Researcher: The target is a plasmid stabilization system protein from Cyanophyceae: MSRYIISPSASRDLNEIADYFLTINLEAGEMLFREFNKKCQNLAKFPNIGRSYSHIKLQLRGLPLDGYVILYRVVNDGVEILRVVIARRDLEKLFSDIDDY

The starting antibody Fv, numbered sequentially along each chain: VH: QVQLVESGGGVVRPGRSLRLSCAASGFTFSDYSFNWVRQAPGKGLEWVAYINDDGSEKYYRDSVKGRFTISRDDSKNTLYLQMNSLRTEDTAVYYCARLSSPGKSPSWPLRQMQVWGLGTTVTVSS VL: DIVMTQSPLSLSVTPGEPASISCRSSQSLLLYNVLNILDWYLQKPGHSPQLLIYLARRRASGVPDRFSGSGSGTEYTLKISRVEAEDVGVYYCMQGLQIPRTFGQGTKLEIK

Here is the predicted structure of the unmutated complex.
């Protein structure tokens, strides 16, 4: 049975995004999170529909989300959501900093 | 100053009717949605009813559905709860509560009861 | 209906000491796999309820930072890092995910 898991880092990203939209535009935020959920369900069914970013980090993939990118990896029974970040962010820098944890 | 003041409570026998009012001031009434919440003597809080900003959506707890009607009159900045066929278990303090942010969408779960009225007491007894 | 269960139902605390109140839901309160639709209210003696914490962890306007919320899914906690006399009252958790909206039984906090 295919499923998706939200990592602690992705959960922090999503809550920062939520805090922004809760203060600026509640309705736009609700639409974004509804789409996030739909796209993650699709990733669980079709793990390879996202773009490969393996040149940055082994097994890294990404799927667009309205100005953001859902960064994930494929795992045994689905996908693990690693980060949700602004599109066009410097991904090499992002994963270099994370490796220092 | 944002304020909600309930009125219309009283002592009535079972089977009778009461109409509660909630007078609002200090904000644009038509932008907001509202709840009624009640509290029986010595008991906890119980959600009763909801109305959205334009009155197109209304929801009720099952125990009052068909007997209570929530409504609003934006020209009078007033929320109402019409309570028919009252029962002893309807005895409570009734609060109106304004939800937190304006909006047209059904973002109901993301809005909280930010402003509460002072409450009005309804006693239903034989 | 989603049943909300609070623990403890009564709490007596020495001023300056911490307090912790638990709330458990009969179903997950997670919306869009991101937001936990769980709010905390305080009703001080003789007063109307007031919002303290919304969406599990976010403090409402004017709420002191000694109040904090945490939890996810079916288990949630309200903590007061240092209880003050003005914190006396009944604390309610509430789920806003489904109709009907439902509250916990309440936790009465008193000063020892």
């Amino acid at each position: 049975m295919s499923r998706y898991i939200i990592s602690p880092s992705a959960s922090r990203d999503l809550n920062e995004i939520a805090d922004y939209f809760l203060t600026i535009n509640l309705e736009a935020g609700e639409m974004l999170f509804r789409e996030f959920n739909k796209k993650c369900q699709n990733l669980a069914k079709f793990p390879n529909i996202g773009r490969s970013y393996s040149h940055i980090k082994l097994q890294l993939r990404g799927l667009p989300l309205d100005g953001y990118v859902i960064l994930y990896r494929v795992v045994n029974d689905g996908v693990e959501i690693l980060r949700v970040v602004i599109a066009r962010r410097d991904l090499e820098k992002l994963f270099s900093d994370i490796d220092d944890y | 100053q944002v304020q909600l003041v309930e009125s219309g409570g009283g002592v009535v026998r079972p089977g009778r009717s009461l109409r509660l009012s909630c007078a609002a001031s200090g904000f644009t009434f038509s932008d907001y949605s509202f709840n009624w919440v009640r509290q029986a003597p010595g008991k906890g809080l119980e959600w009763v009813a909801y109305i959205n900003d334009d009155g197109s959506e209304k929801y009720y707890r099952d125990s009052v559905k068909g007997r209570f009607t929530i409504s609003r009159d934006d020209s009078k900045n007033t929320l109402y709860l019409q309570m028919n066929s009252l029962r002893t278990e309807d005895t409570a303090v009734y609060y109106c509560a304004r939800l937190s942010s304006p909006g047209k969408s059904p973002s109901w779960p993301l809005r909280q009861m930010q402003v509460w009225g002072l409450g009005t007491t309804v006693t239903v007894s034989s | 209906d989603i049943v909300m269960t609070q623990s403890p139902l009564s709490l007596s605390v020495t001023p300056g000491e911490p307090a912790s109140i638990s709330c458990r839901s009969s179903q997950s309160l997670l919306l869009y796999n991101v937001l936990n639709i769980l709010d905390w209210y305080l009703q001080k003696p003789g007063h109307s309820p007031q919002l303290l914490i919304y969406l599990a962890r976010r403090r409402a306007s004017g709420v002191p930072d000694r109040f904090s919320g945490s939890g996810s899914g079916t288990e949630y906690t309200l903590k007061i890092s240092r209880v003050e006399a003005e914190d006396v009252g009944v604390y309610y958790c509430m789920q806003g995910l489904q109709i009907p909206r439902t509250f916990g039984q309440g936790t009465k906090l008193e000063i020892k």

Modeller: All structures and binding changes here are computed predictions, not measurements.

Researcher: Heavy G103, in CDR-H3, grazes target E27. What happens to binding with G103Y?

Modeller: Predicted binding decreases sharply. The variant has no reliable pose, so the cause is uncertain, but the loop may need glycine's small size or flexibility.

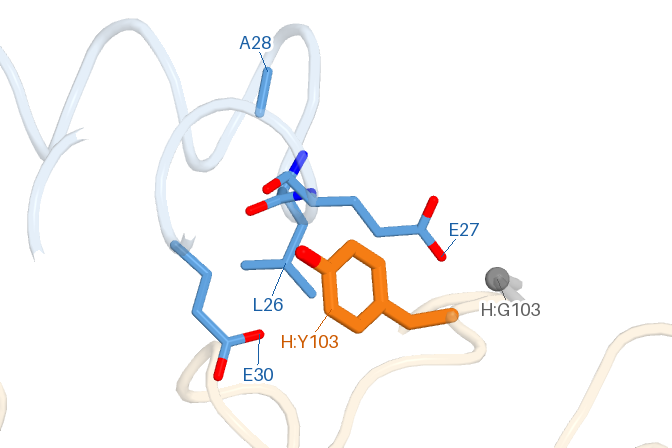
Heavy G103Y overlaid on the earlier pose, with the old residue gray, the new one orange, and target L26, E27, A28 and E30 blue. Dashes in these pictures mark polar contacts in a single prediction; a bond that most other predictions lack is treated as absent in the text.

Researcher: The backbone of heavy K104 hydrogen-bonds to target E27. Would K104R be a step backward?

Modeller: No, the prediction is more like standing still. Arginine only brushes E27, but it keeps the positive charge, which may be enough beside this acidic patch.

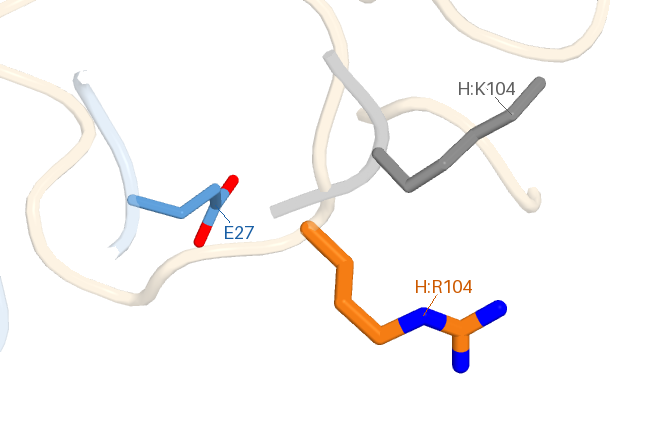
Heavy K104R with target E27.

Researcher: Heavy S105 lightly contacts target E27 and E30. Would S105N bind better or worse than the baseline?

Modeller: Neither; it is predicted to be about the same. Asparagine rests against E27, and light R57 gains a hydrogen bond to target N15, apparently to little effect. The start remains the baseline.

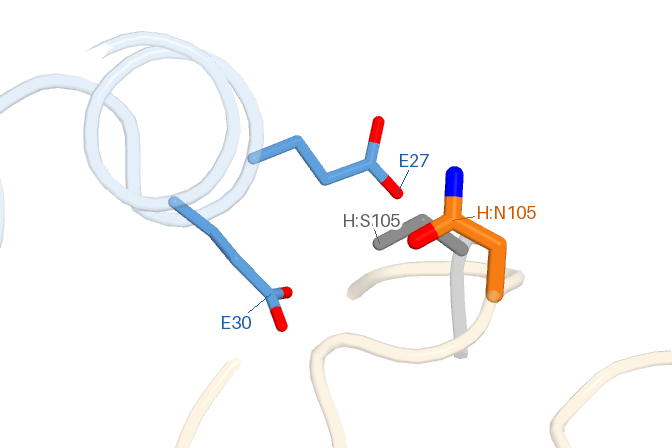
Heavy S105N with target E27 and E30.

Researcher: Heavy S105K/light L97Y changes that same serine plus a CDR-L3 leucine with no stable target contact. Does binding drop?

Modeller: No, predicted binding climbs, and this design becomes the baseline. K105 only skims target E27 and Y97 makes no lasting contact, while light N33 gains a hydrogen bond to target N37. Lysine may suit the acidic surroundings, but neither swap can be credited alone.

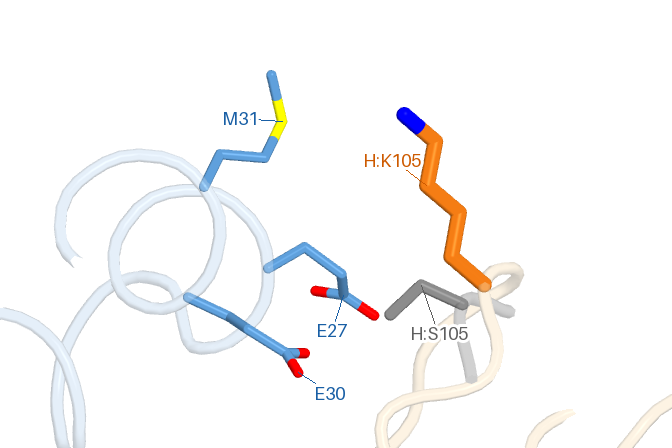
Heavy S105K with target E27, E30 and M31.

Researcher: Light Y32, in CDR-L1, lies against target E30, F33 and R34, hydrogen-bonding to E30 and R34. Does Y32E damage the interface?

Modeller: Yes, binding is expected to suffer badly, and no dependable pose emerges. Losing the ring probably removes important packing, and glutamate may also repel E30.

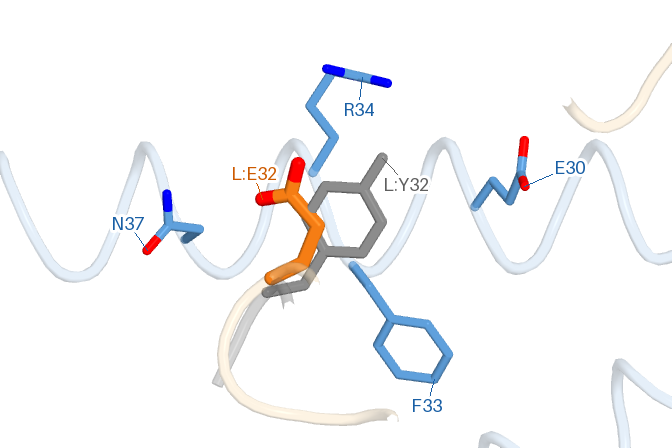
Light Y32E with target E30, F33, R34 and N37.

Researcher: Heavy L110, in CDR-H3, nestles against target L26 and E30. Weaker or stronger with L110A?

Modeller: Much weaker, as modelled. Alanine hardly reaches L26. Heavy W108 settles onto L26 and E30, but heavy S107 loses its hydrogen bond to E30, light N33 loses its packing against target Y4, and heavy K105 nears the like-charged target R34. Leucine's bulk probably keeps the loop seated.

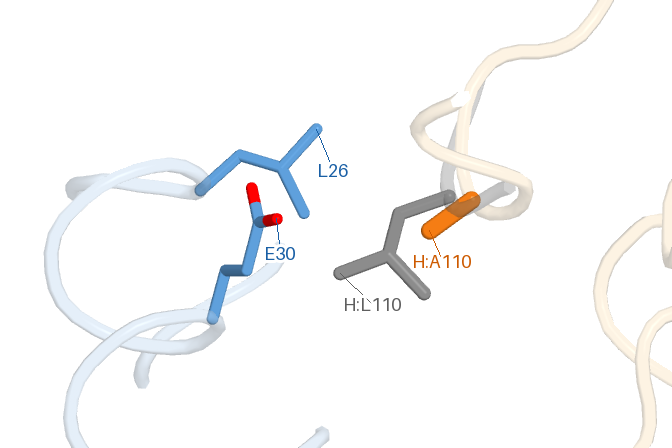
Heavy L110A with target L26 and E30.

Researcher: Next door, heavy P109 has no consistent target contact. What does P109R do to binding?

Modeller: Predicted binding increases, so the swap joins the baseline. Arginine has no consistent contact either, leaving the gain unexplained. Longer-range attraction to the target's glutamates or a change in loop shape is possible.

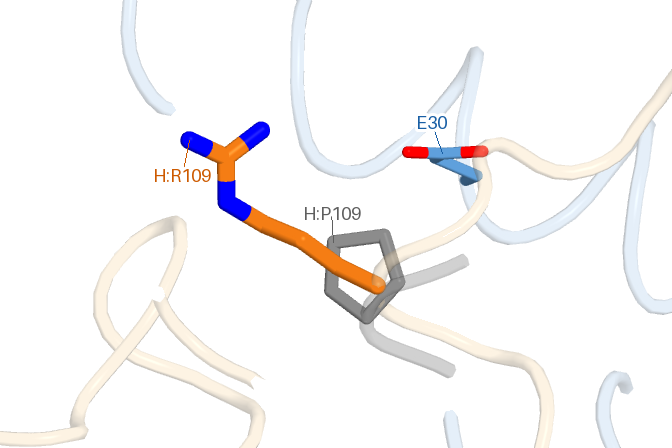
Heavy P109R with target E30.

Researcher: Light Y32 now hydrogen-bonds to target E30 and covers E30, F33 and R34. Would Y32D be a step backward?

Modeller: Yes, computed binding worsens. Aspartate meets target F33 and N37 but gives up E30 and R34, probably because it cannot span the surface that tyrosine covers.

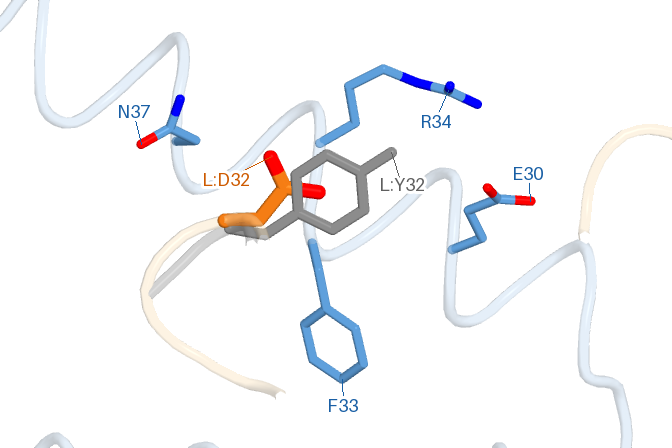
Light Y32D with target E30, F33, R34 and N37.

Researcher: At that same tyrosine, would light Y32L bind better or worse than the baseline?

Modeller: Worse, by the prediction. Leucine keeps target F33 and R34, and its backbone hydrogen-bonds to target N37, but the E30 contacts disappear and light L35 comes off F33. Hydrophobicity alone seems a poor substitute for the ring and hydroxyl.

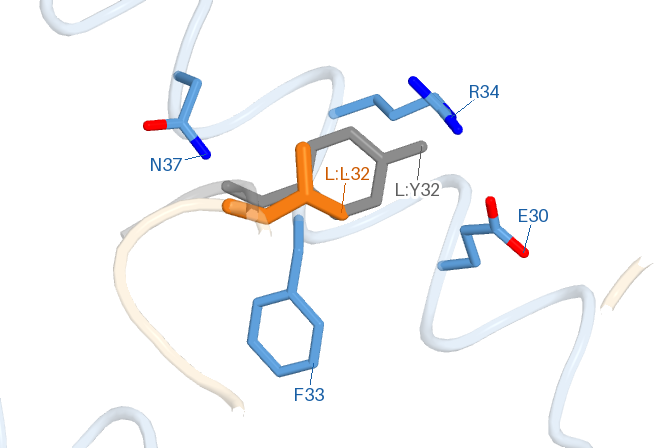
Light Y32L with target E30, F33, R34 and N37.

Researcher: Heavy S107 hydrogen-bonds to target E30 through its backbone and side chain. Does binding drop with S107K?

Modeller: Yes, it is predicted to drop. Lysine loses those bonds and only grazes E30. A well-placed hydroxyl appears to matter more here than an opposite charge.

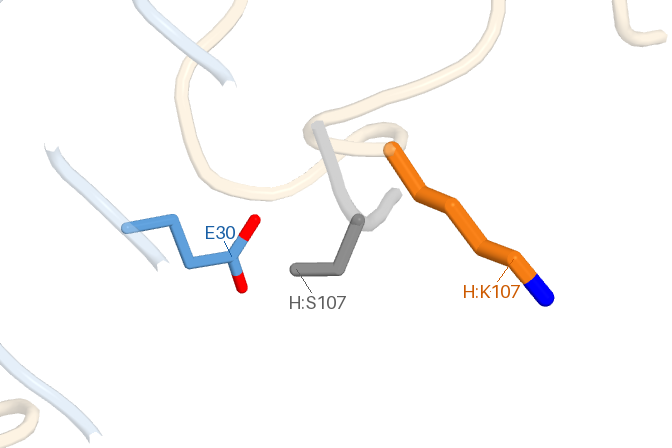
Heavy S107K with target E30.

Researcher: Light V34, in CDR-L1, sits against target L14 and F33. Can you tell me whether V34Y damages the interface?

Modeller: Yes, binding is expected to suffer. Tyrosine keeps those contacts and adds packing and hydrogen bonds with target N15, while heavy S107 gains contact with target L26. However, light N33 loses its bond to target N37, suggesting that the extra bulk displaces the loop.

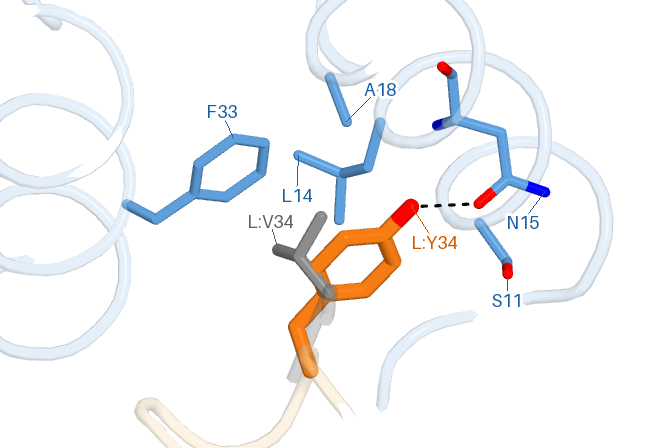
Light V34Y with target L14, N15, A18 and F33.

Researcher: Heavy L110N replaces the leucine lying against target L26 and E30. Weaker or stronger?

Modeller: Far weaker in the prediction, with a pose too uncertain to interpret. A polar amide is probably a poor partner for the hydrophobic L26.

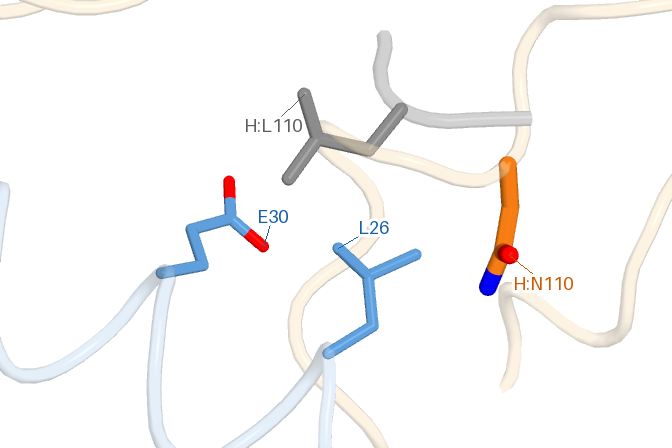
Heavy L110N overlaid on the earlier pose, with target L26 and E30.

Researcher: Back at heavy S107, with its hydrogen bonds to target E30, what happens with S107Y?

Modeller: Modelled binding decreases. Tyrosine leans on target E27 and E30, and light R58 gains a hydrogen bond to target N15, but serine's bonds are gone. As with lysine, a long side chain seems unable to reproduce that close fit.

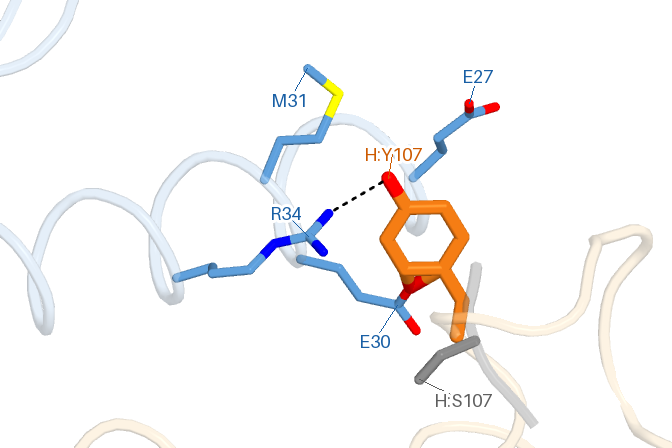
Heavy S107Y with target E27, E30, M31 and R34.

Researcher: Heavy S101 just reaches target L26, and light V34 contacts target L14 and F33. Would heavy S101Y/light V34L be a step backward?

Modeller: Yes, predicted binding worsens greatly. Y101 presses against L26 and L34 adds target A18, but heavy L110 loses its hold on L26. Crowding is plausible, though the blame cannot be assigned to either swap.

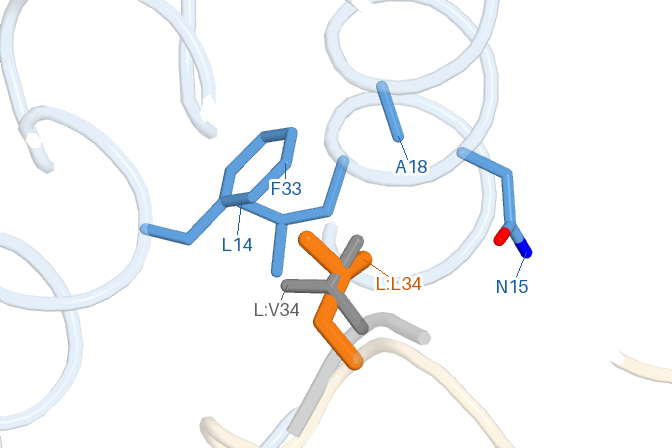
Light V34L with target L14, N15, A18 and F33.

Researcher: Heavy P106 rests on target L26. Would P106V bind better or worse than the baseline?

Modeller: Better, according to the prediction, and the swap is carried forward. Valine contacts target E27 as well as L26, and heavy P102 now meets L26 too. Replacing the rigid proline may let the loop fit the helix more closely.

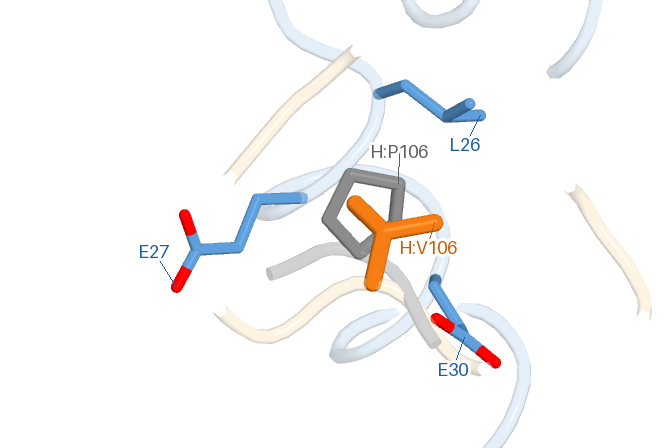
Heavy P106V with target L26, E27 and E30.

Researcher: Light Y32 now spans target E30, F33, R34 and N37, still hydrogen-bonding to E30. Does binding drop with Y32V?

Modeller: Yes, computed binding drops steeply. Valine retains only F33, while light L35 loses F33 and heavy P102 loses target L26. The small branched side chain probably leaves too much of the helix uncovered.

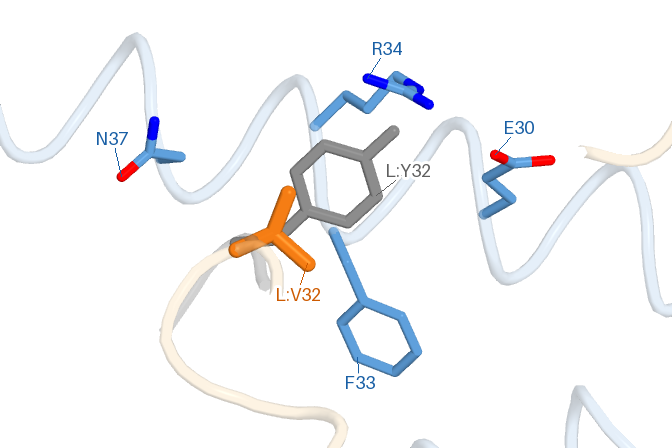
Light Y32V with target E30, F33, R34 and N37.

Researcher: Heavy L110 still sits against target L26 and E30. Does L110S harm the interface?

Modeller: Yes, binding is expected to suffer severely. Serine hydrogen-bonds to E30 but loses leucine's packing. Light Y32 also loses its bond to E30, and light L55 parts from target L22. Together with alanine and asparagine, this suggests a need for hydrophobic bulk.

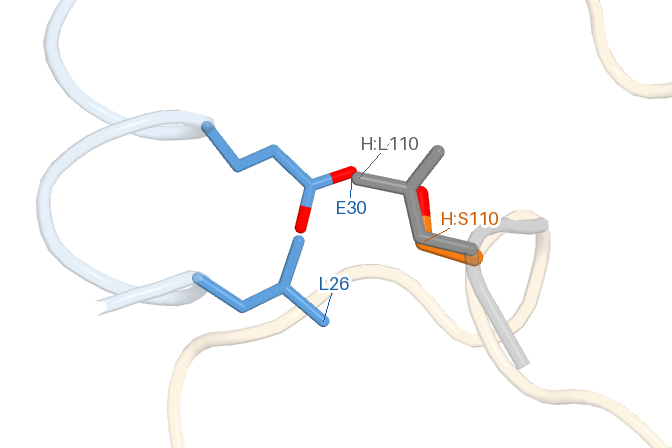
Heavy L110S with target L26 and E30.

Researcher: Heavy Q114, near the end of CDR-H3, makes no lasting target contact. Weaker or stronger with Q114D?

Modeller: Neither, as predicted, so the baseline stays. Heavy P102 slips off target L26, but aspartate itself remains away from the target, which probably explains the indifference.

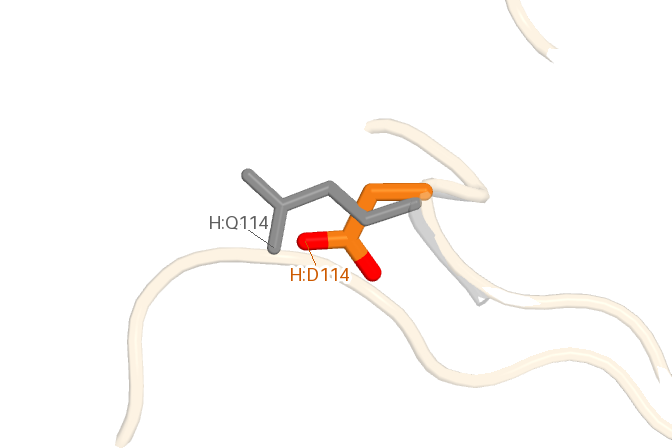
Heavy Q114D, with no target residue close enough to draw.

Researcher: Which design is best overall?

Modeller: The one carrying heavy S105K/P106V/P109R and light L97Y, predicted to bind far better than the start and modelled with a confident interface: VH: QVQLVESGGGVVRPGRSLRLSCAASGFTFSDYSFNWVRQAPGKGLEWVAYINDDGSEKYYRDSVKGRFTISRDDSKNTLYLQMNSLRTEDTAVYYCARLSSPGKKVSWRLRQMQVWGLGTTVTVSS VL: DIVMTQSPLSLSVTPGEPASISCRSSQSLLLYNVLNILDWYLQKPGHSPQLLIYLARRRASGVPDRFSGSGSGTEYTLKISRVEAEDVGVYYCMQGYQIPRTFGQGTKLEIK

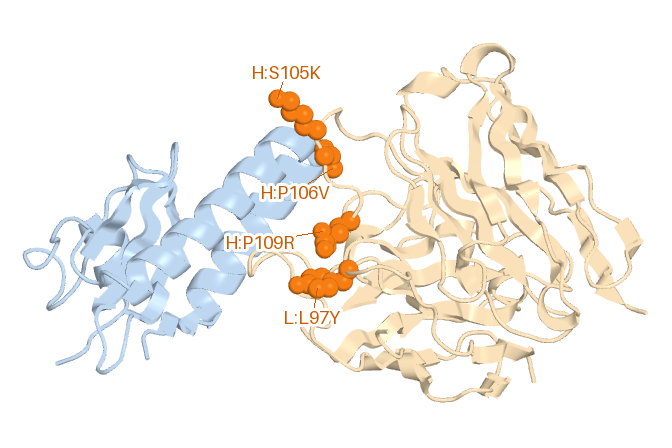
The final complex, with the target pale blue, the binder pale orange and side chains that differ from the start as orange spheres.

Researcher: What does this target want from a binder?

Modeller: The predictions favor close packing along its helices, supported by well-placed polar groups. On the light chain, they favor tyrosine at 32, covering target E30, F33, R34 and N37, and a compact valine at 34 against target L14 and F33. Light N33 hydrogen-bonds to target Y4 and N37, light L55 meets target L22, and light R57 and R58 form salt bridges with target D19, though no swap tests those positions.

On the heavy chain, they favor leucine at 110 and valine at 106 around target L26, serine at 107 for hydrogen bonding to target E30, and glycine at 103. Positive charge appears welcome at heavy 109, and possibly 105, but not at 107.

They argue against trading light Y32 for acidic or aliphatic residues, making heavy L110 small or polar, or putting bulky side chains at heavy 103, heavy 107 or light 34, even when the swap adds contacts of its own.